Tuning a minibinder against a bacterial GIY-YIG nuclease family protein

The target is a bacterial GIY-YIG nuclease family protein, or possibly one domain of it: MNIIFDEHEFSLPTRIAEWEPPKKPGLYVILKADLSSSPIPLKPIYFGQTRNFAERGFLKSHENYKYWVKEAGSEDSIFIAIYIMLGSIEEERKTMEDDLIAKYRPVCN

The starting design is an 82-residue minibinder: MKNLTVMERAEILLKFLKEEFPDIDDIYLSIKILKDGGFSFVYHVEGKEVEIPPEKIENLNPEELKEFAKEVADEVLKKLAQ

Predicted starting complex, target first:
């Protein structure tokens, strides 16, 4: 089940521990498990962008990783969904990231 | 008859929508998260999208969902003709 944020179709959310990063640029959303959320028990907590999801140090070395874990309650409660943006430049990705943050006001941004 | 969740109703609608387009394989459902914390269903047919708010289907039984799928199919056909 893909998830749409602001007309952008993100991938099926996957537990970070089980997620296989592609060598591609794009946007990502970090979600926490939240049983009060409908129709799926996931709530977005952070939007970001990268030139390469497979770059060394992505996610677990992210400066906000510890805050995501704190917000979700455990590493096992953190999910990621991505929106691949082939051929994108950093300014384009940051503009879309900023729009998503402004619209959804995720707690960890 | 048991109570159906709105997600189960959305999946039943997807089944009937696929029956309206038996020669099309690229038919699927996504969940759109709204800025107010709500959500909407988005049905994809050959790259065209039809958004269905949950209140449109939350009280429909399977027979009503079958009839509603014909209305959604008509909207899809209009978009495919553009």
């Amino acid at each position: 089940m893909n998830i749409i944020f602001d007309e952008h179709e993100f991938s099926l959310p996957t537990r970070i521990a089980e997620w296989e990063p592609p060598k591609k640029p794009g946007l990502y959303v970090i979600l926490k498990a939240d049983l009060s959320s409908s129709p799926i028990p996931l709530k977005p907590i952070y939007f970001g962008q990268t030139r390469n999801f497979a770059e060394r140090g992505f996610l677990k070395s992210h400066e906000n990783y510890k805050y995501w874990v704190k917000e979700a309650g455990s590493e096992d409660s953190i999910f990621i969904a991505i929106y691949i943006m082939l051929g994108s430049i950093e300014e384009e990705r940051k503009t879309m990231e900023d729009d998503l943050i402004a619209k959804y006001r995720p707690v960890c941004n | 008859m048991k109570n159906l969740t709105v997600m189960e109703r959305a999946e039943i609608l997807l089944k009937f929508l696929k029956e309206e387009f038996p020669d099309i394989d690229d038919i699927y459902l996504s969940i759109k998260i709204l800025k107010d914390g709500g959500f909407s269903f988005v049905y994809h047919v050959e790259g065209k999208e039809v958004e269905i708010p949950p209140e449109k289907i939350e009280n429909l039984n399977p027979e009503e969902l079958k009839e509603f799928a014909k209305e959604v199919a008509d909207e899809v056909l209009k978009k495919l003709a553009q």

The site centers on the target's N-terminus. The binder lays its first strand alongside this segment, with backbone hydrogen bonds to the target's Asn2 and Ile4. Here the target offers the nonpolar side chains of Met1, Ile3, Ile4 and Phe5, followed by the acidic Glu7 and Glu9. Its loop at Ser38 and Pro39 and its helix at Tyr104 lie nearby.

Each variant is made from the best design so far, called the current lead, and compared with it. All structures and outcomes here are computed by a structure prediction model, and none is measured in a lab.

Q: What does K32W do? Lys32, on the binder's first strand, rests against the target's Ile4 and forms a salt bridge with its Glu7.

A: The variant is a poorer predicted binder, and the model cannot place it with confidence. Tryptophan has no positive charge to offer this acidic stretch of the target, which may explain the loss.

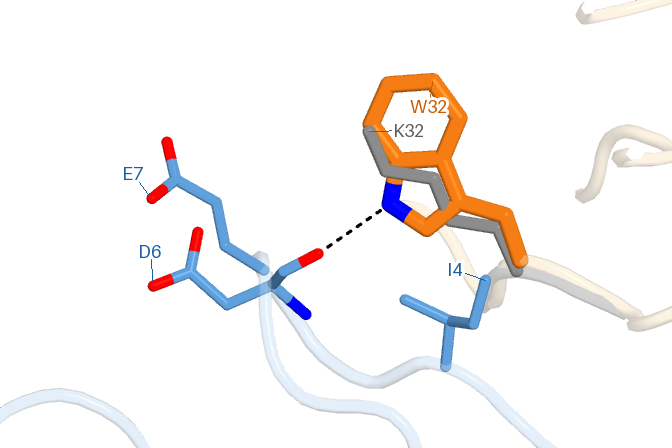
K32W near the target's Ile4, Asp6 and Glu7, with the old side chain in gray, the new one in orange and target residues in blue. In every panel, a dashed line is a polar contact in that particular model; the description keeps to bonds found in a majority of the models.

Q: How does Y28I fare? Tyr28, on the same binder strand, lies against the target's Glu9 and hydrogen bonds to it.

A: The mutation is predicted to diminish binding. Ile28 only grazes the glutamate, probably because it has neither the reach of tyrosine nor a hydroxyl to donate to a carboxylate.

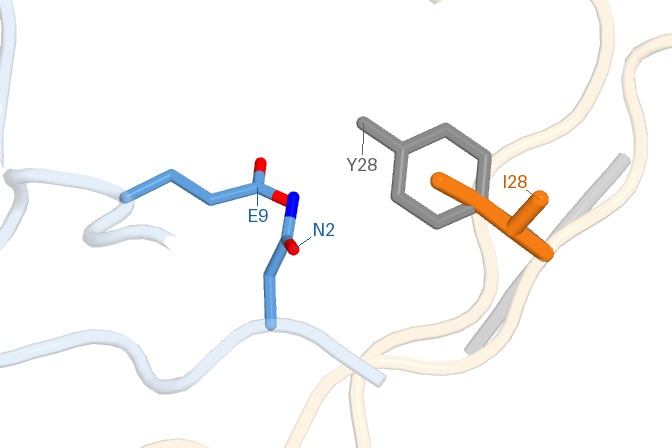
Y28I beside the target's Asn2 and Glu9.

Q: What about M7G, in the binder's first helix? Met7 sits against the target's Met1.

A: This variant is less likely to bind, by the model. Gly7 makes no lasting contact with the target. Removing the side chain gives up a nonpolar contact, and a flexible glycine may also loosen the helix.

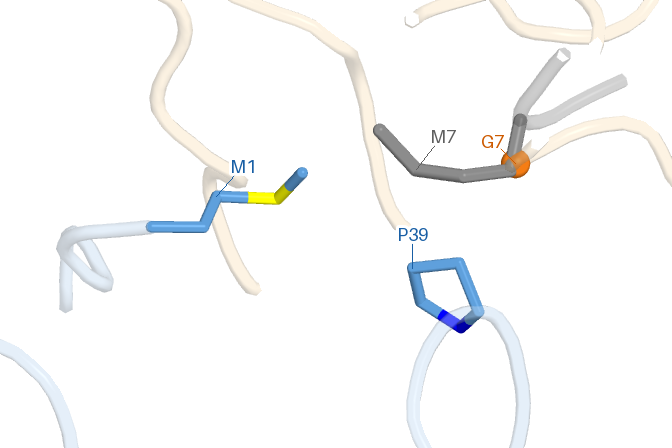
M7G with the target's Met1 and Pro39.

Q: What happens with S30E? Ser30, midway along the binder's first strand, touches the target's Ile4 and hydrogen bonds to its Glu9.

A: The variant is predicted to bind far more weakly, and no reliable complex emerges. A longer, negatively charged side chain could both crowd the interface and repel the target's Glu9.

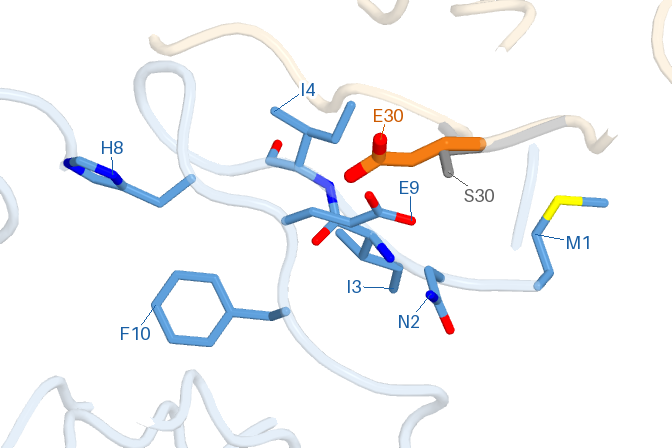
S30E laid onto the earlier design's pose, among target residues including Asn2, Ile4 and Glu9.

Q: How does S30H compare with the current lead? Histidine replaces the same binder serine, next to the target's Ile4 and Glu9.

A: It is a much poorer predicted binder, with an uncertain position on the target. Histidine can hydrogen bond and is usually neutral, so charge repulsion seems not to be the whole story here. Size is a plausible common factor.

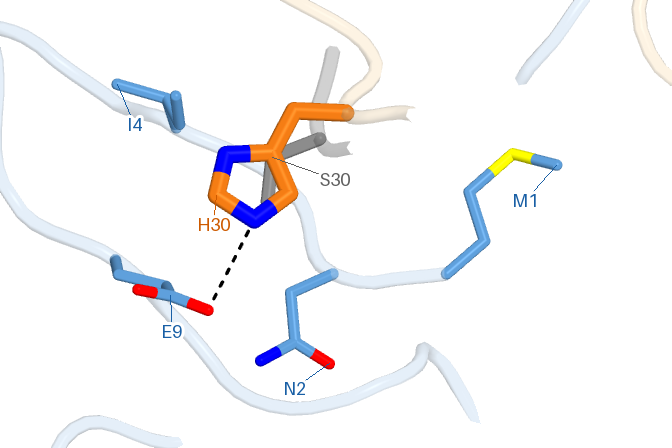
S30H near the target's Met1, Asn2, Ile4 and Glu9.

Q: What comes of M7W, which puts a large aromatic ring where the binder's Met7 meets the target's Met1?

A: It is predicted to impair binding, and the model settles on no clear arrangement. Together with the glycine result, this suggests that methionine suits the spot by filling it while staying flexible.

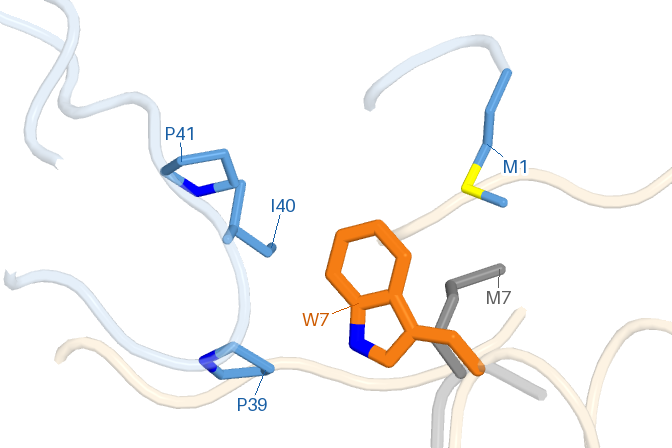
M7W with the target's Met1, Pro39, Ile40 and Pro41.

Q: What does S30L do? It trades the binder serine that contacts the target's Ile4 and Glu9 for a purely nonpolar side chain.

A: By the model, the variant is far less likely to bind, and its placement is unreliable. Leucine might seem a natural neighbor for an isoleucine, but it cannot hydrogen bond to the glutamate and may need more room than is available.

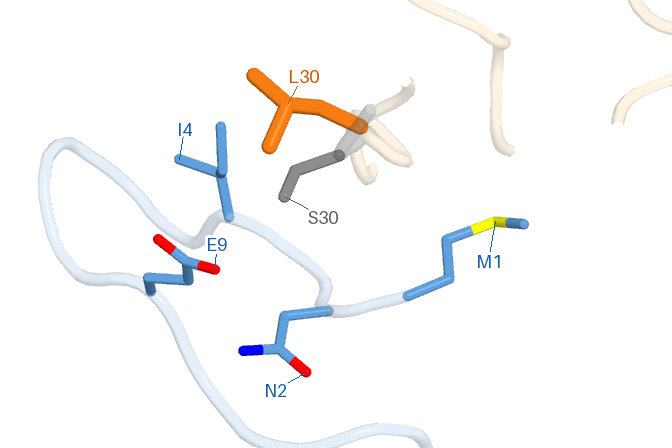
S30L alongside the target's Ile4 and Glu9.

Q: How does Y28K/S30G/I31L fare? The binder's Tyr28 and Ser30 both hydrogen bond to the target's Glu9, and Ser30 also touches its Ile4. The binder's Ile31 nestles against the target's Met1 and Pro39 and pairs, backbone to backbone, with its Asn2 and Ile4.

A: The combination is predicted to diminish binding sharply, leaving no trustworthy contacts to read. Losing the hydroxyls that face the target's Glu9 could matter, as could a glycine within a strand, but the mutations cannot be judged separately.

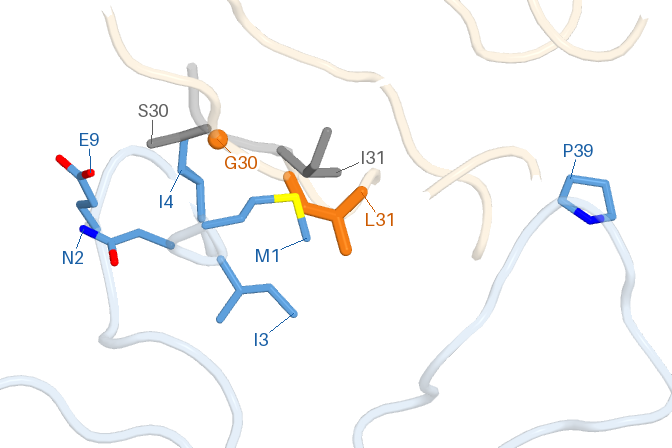
I31L and S30G with target residues including Met1, Ile4, Glu9 and Pro39.

Q: What about K32I? The binder's Lys32 lies along the target's Ile4 and pairs its charge with the target's Glu7.

A: This is a far poorer predicted binder, which the model cannot dock convincingly. Isoleucine generally suits strands, so the likelier problem, as with tryptophan, is the missing amine on a long, flexible arm.

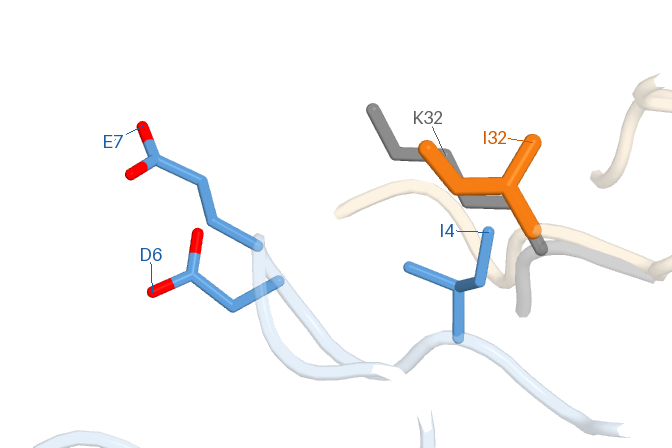
K32I beside the target's Ile4, Asp6 and Glu7.

Q: What happens when S30F puts a phenyl ring in place of the binder serine that meets the target's Ile4 and Glu9?

A: Binding is predicted to be much weaker, with no well-defined complex. The ring adds bulk and removes the hydroxyl, and either change could be responsible.

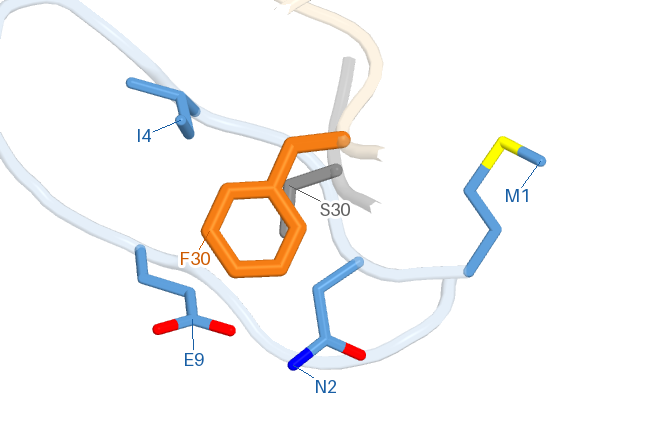
S30F near the target's Asn2, Ile4 and Glu9.

Q: How does I31Q do? The binder's Ile31 contacts the target's Met1 and Pro39, while its backbone bonds to the target's Asn2 and Ile4.

A: The mutation is predicted to impair binding, and the binding geometry becomes uncertain. Glutamine can make the same backbone bonds in principle, so the cost probably comes from placing a polar amide among nonpolar neighbors. The starting design is still the current lead.

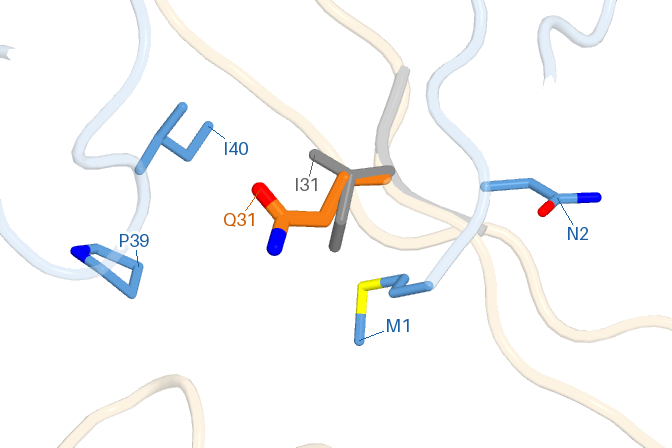
I31Q with the target's Met1, Asn2, Pro39 and Ile40.

Q: What does E49W do? Glu49, on the binder's third strand, has no consistent contact with the target.

A: It is predicted to boost binding, and the variant becomes the current lead. Trp49 lies against the target's Ile4 and Glu7. Its broad ring likely buries more surface, and removing a negative charge near the target's glutamates may help too.

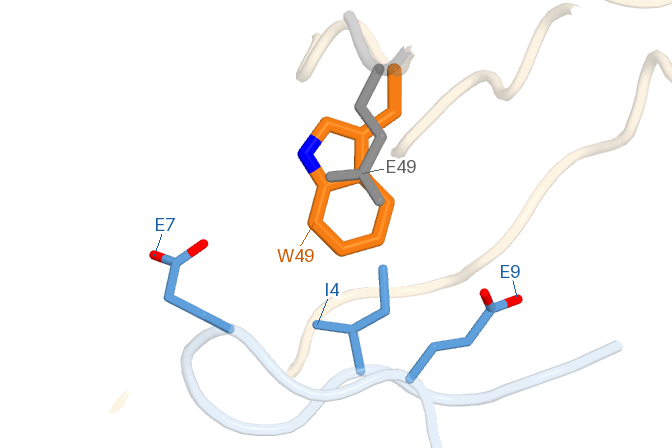
E49W beside the target's Ile4, Glu7 and Glu9.

Q: With Trp49 carried forward, what about E11L? Glu11, in the binder's first helix, does not steadily touch the target.

A: Predicted binding is essentially unchanged, so the current lead keeps Glu11. Leu11 makes no regular contact either, which is probably why the swap matters so little.

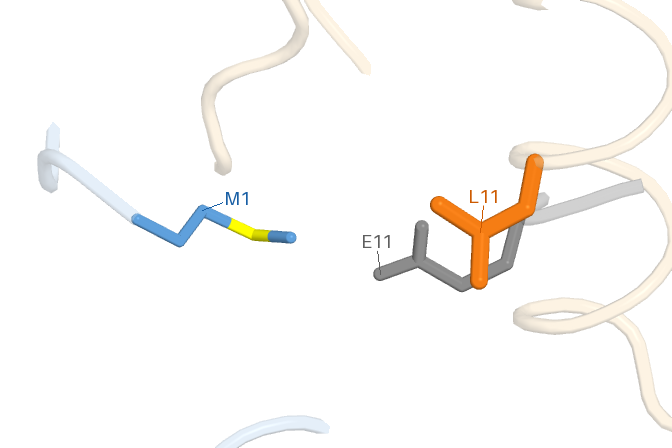
E11L and the target's Met1.

Q: How does M7I/Y28W/I33T fare? The binder's Met7 touches the target's Met1, and Tyr28 bonds to the target's Glu9. Ile33, on the binder's first strand, sits against the target's Ile3 and Phe5 and makes backbone hydrogen bonds to the target's Ile4 and Tyr104.

A: The variant is much less likely to bind, by the model, and has no dependable placement. Each mutation alters an existing contact, so any or all of them could contribute.

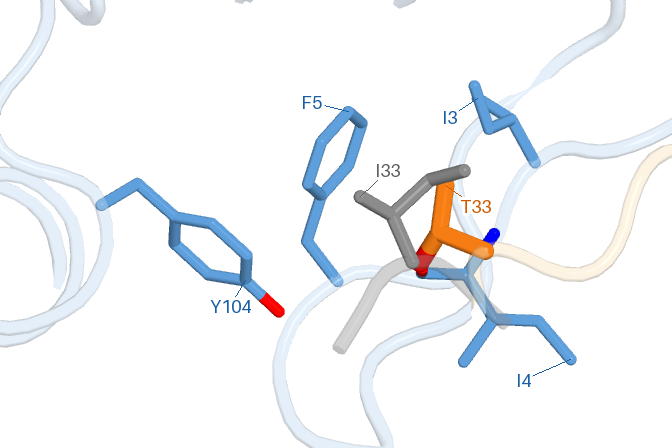
I33T with the target's Ile3, Ile4, Phe5 and Tyr104.

Q: What comes of S30Y? Like the binder serine it replaces beside the target's Ile4 and Glu9, tyrosine carries a hydroxyl.

A: It is predicted to impair binding severely, and the model finds no convincing fit. A hydroxyl at the far end of a ring apparently cannot stand in for one close to the backbone, which again points to limited space.

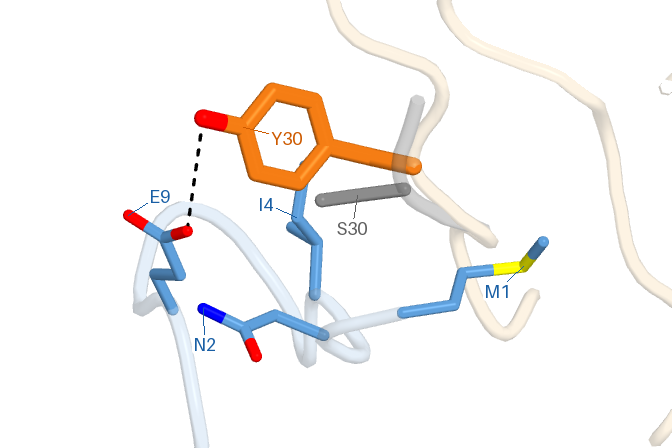
S30Y near the target's Met1, Asn2, Ile4 and Glu9.

Q: What does I33D do? The binder's Ile33 rests on the target's Ile3 and Phe5, with its backbone bonded to the target's Ile4 and Tyr104.

A: The variant is a much poorer predicted binder, and its contacts cannot be assigned reliably. Burying a charged aspartate against nonpolar side chains means stripping away its water with little in return, a likely cause of the drop.

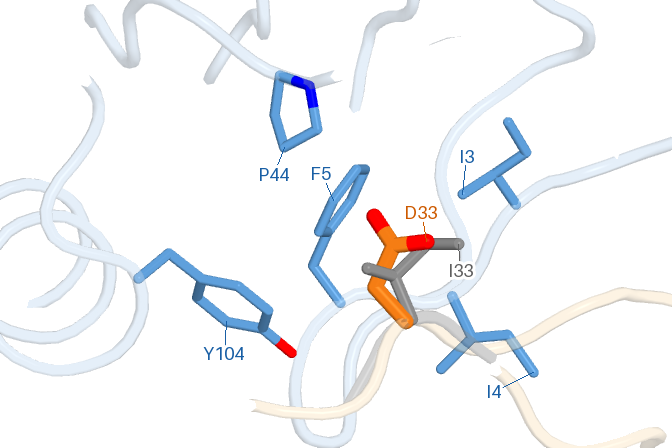
I33D laid onto the earlier design's pose, with target residues including Ile3, Phe5, Pro44 and Tyr104.

Q: What happens with I27V/I33L/K35P? Ile27, on the binder's first strand, has no stable target contact, and its Ile33 meets the target's Ile3, Ile4, Phe5 and Tyr104. Lys35, in the binder loop that follows, leans on the target's Lys103.

A: The variant is predicted to bind more tightly and becomes the current lead, with all three mutations kept. Val27 stays out of the interface, Leu33 preserves the contacts of the isoleucine, and Pro35 touches the target's Tyr104 as well as Lys103. The binder's Lys32 also gains a hydrogen bond to the backbone of the target's Asp6. Proline may stiffen the loop and leucine may fit the nonpolar patch well, but no single mutation can take the credit.

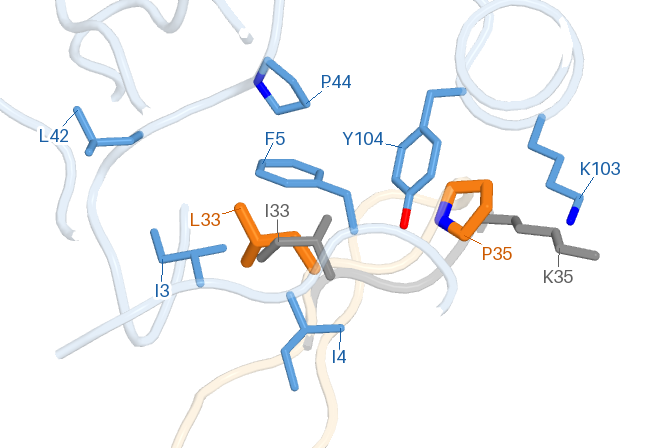
I33L and K35P with target residues including Ile3, Phe5, Lys103 and Tyr104.

Q: How does E11L/L29A/S30E fare? In the current lead, Glu11 just brushes the target's Met1, while Leu29 on the first strand sits against it. The binder's Ser30 now makes only light contact with the target's Met1, Asn2, Ile4 and Glu9.

A: The set is predicted to diminish binding greatly, and the complex is poorly defined. S30E is the main suspect, since it was very costly alone in an earlier design, whereas E11L alone was neutral. Shortening the binder's Leu29 may add to the loss.

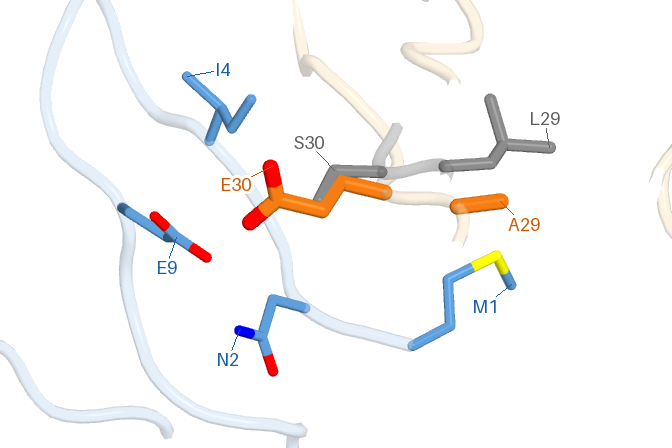
S30E and L29A beside the target's Met1, Asn2, Ile4 and Glu9.

Q: What about V76A? Val76, in the binder's second helix, makes no sustained contact with the target.

A: The variant is a better predicted binder and becomes the current lead. Ala76 is also away from the interface, though the binder's Met7 now reaches the target's Pro39 and its Trp49 reaches the target's Glu9. A small shift in the binder's own packing is possible, but contacts at position 76 do not explain the gain.

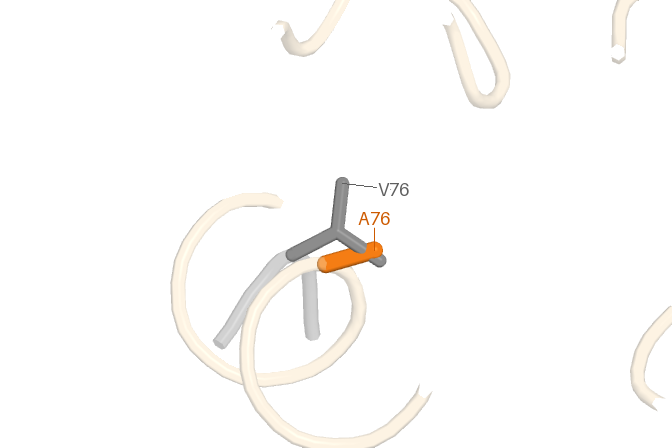
V76A, with no target residue close enough to be drawn.

The best design overall carries I27V/I33L/K35P/E49W/V76A. It is a far better predicted binder than the starting design, and the model is confident about its interface.

Its sequence is: MKNLTVMERAEILLKFLKEEFPDIDDVYLSIKLLPDGGFSFVYHVEGKWVEIPPEKIENLNPEELKEFAKEVADEALKKLAQ

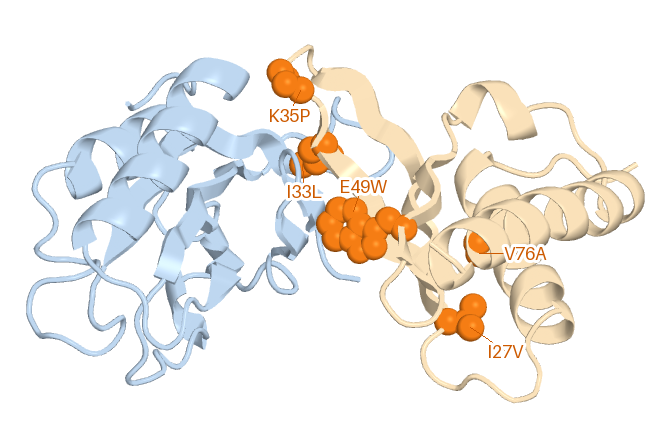
The whole final complex, with the target in pale blue, the binder in pale orange and the side chains that differ from the start as orange spheres.

For this target, the predictions favor a binder strand that pairs with the N-terminal backbone through binder positions 31 and 33, with nonpolar side chains at both. Isoleucine at 31 meets the target's Met1, Pro39 and Ile40, and leucine or isoleucine at 33 covers its Ile3 and Phe5. Around that core, the binder's Met7, Leu29 and Phe39 contact the target's Met1 or its Pro39 loop, and the binder's Val42 rests on the target's Ile4.

Along the target's acidic stretch, the model prefers hydrogen bond donors of suitable length. The binder's Tyr28 and Ser30 engage the target's Glu9, while the binder's Lys32 pairs with the target's Glu7 at the start and with its Asp6 backbone in the final design. Tryptophan at binder position 49 extends the interface across the target's Ile4, Glu7 and Glu9. Proline at binder position 35, tested only in combination, reaches the target's Lys103 and Tyr104, and alanine at 76 appears to help indirectly.

Above all, the predictions argue against enlarging the binder's Ser30, whether with an acidic, polar, aliphatic or aromatic side chain. They also disfavor nonpolar replacements for its Lys32, isoleucine at 28, glycine or tryptophan at 7, and polar or charged groups at 31 and 33, where the target presents a nonpolar surface.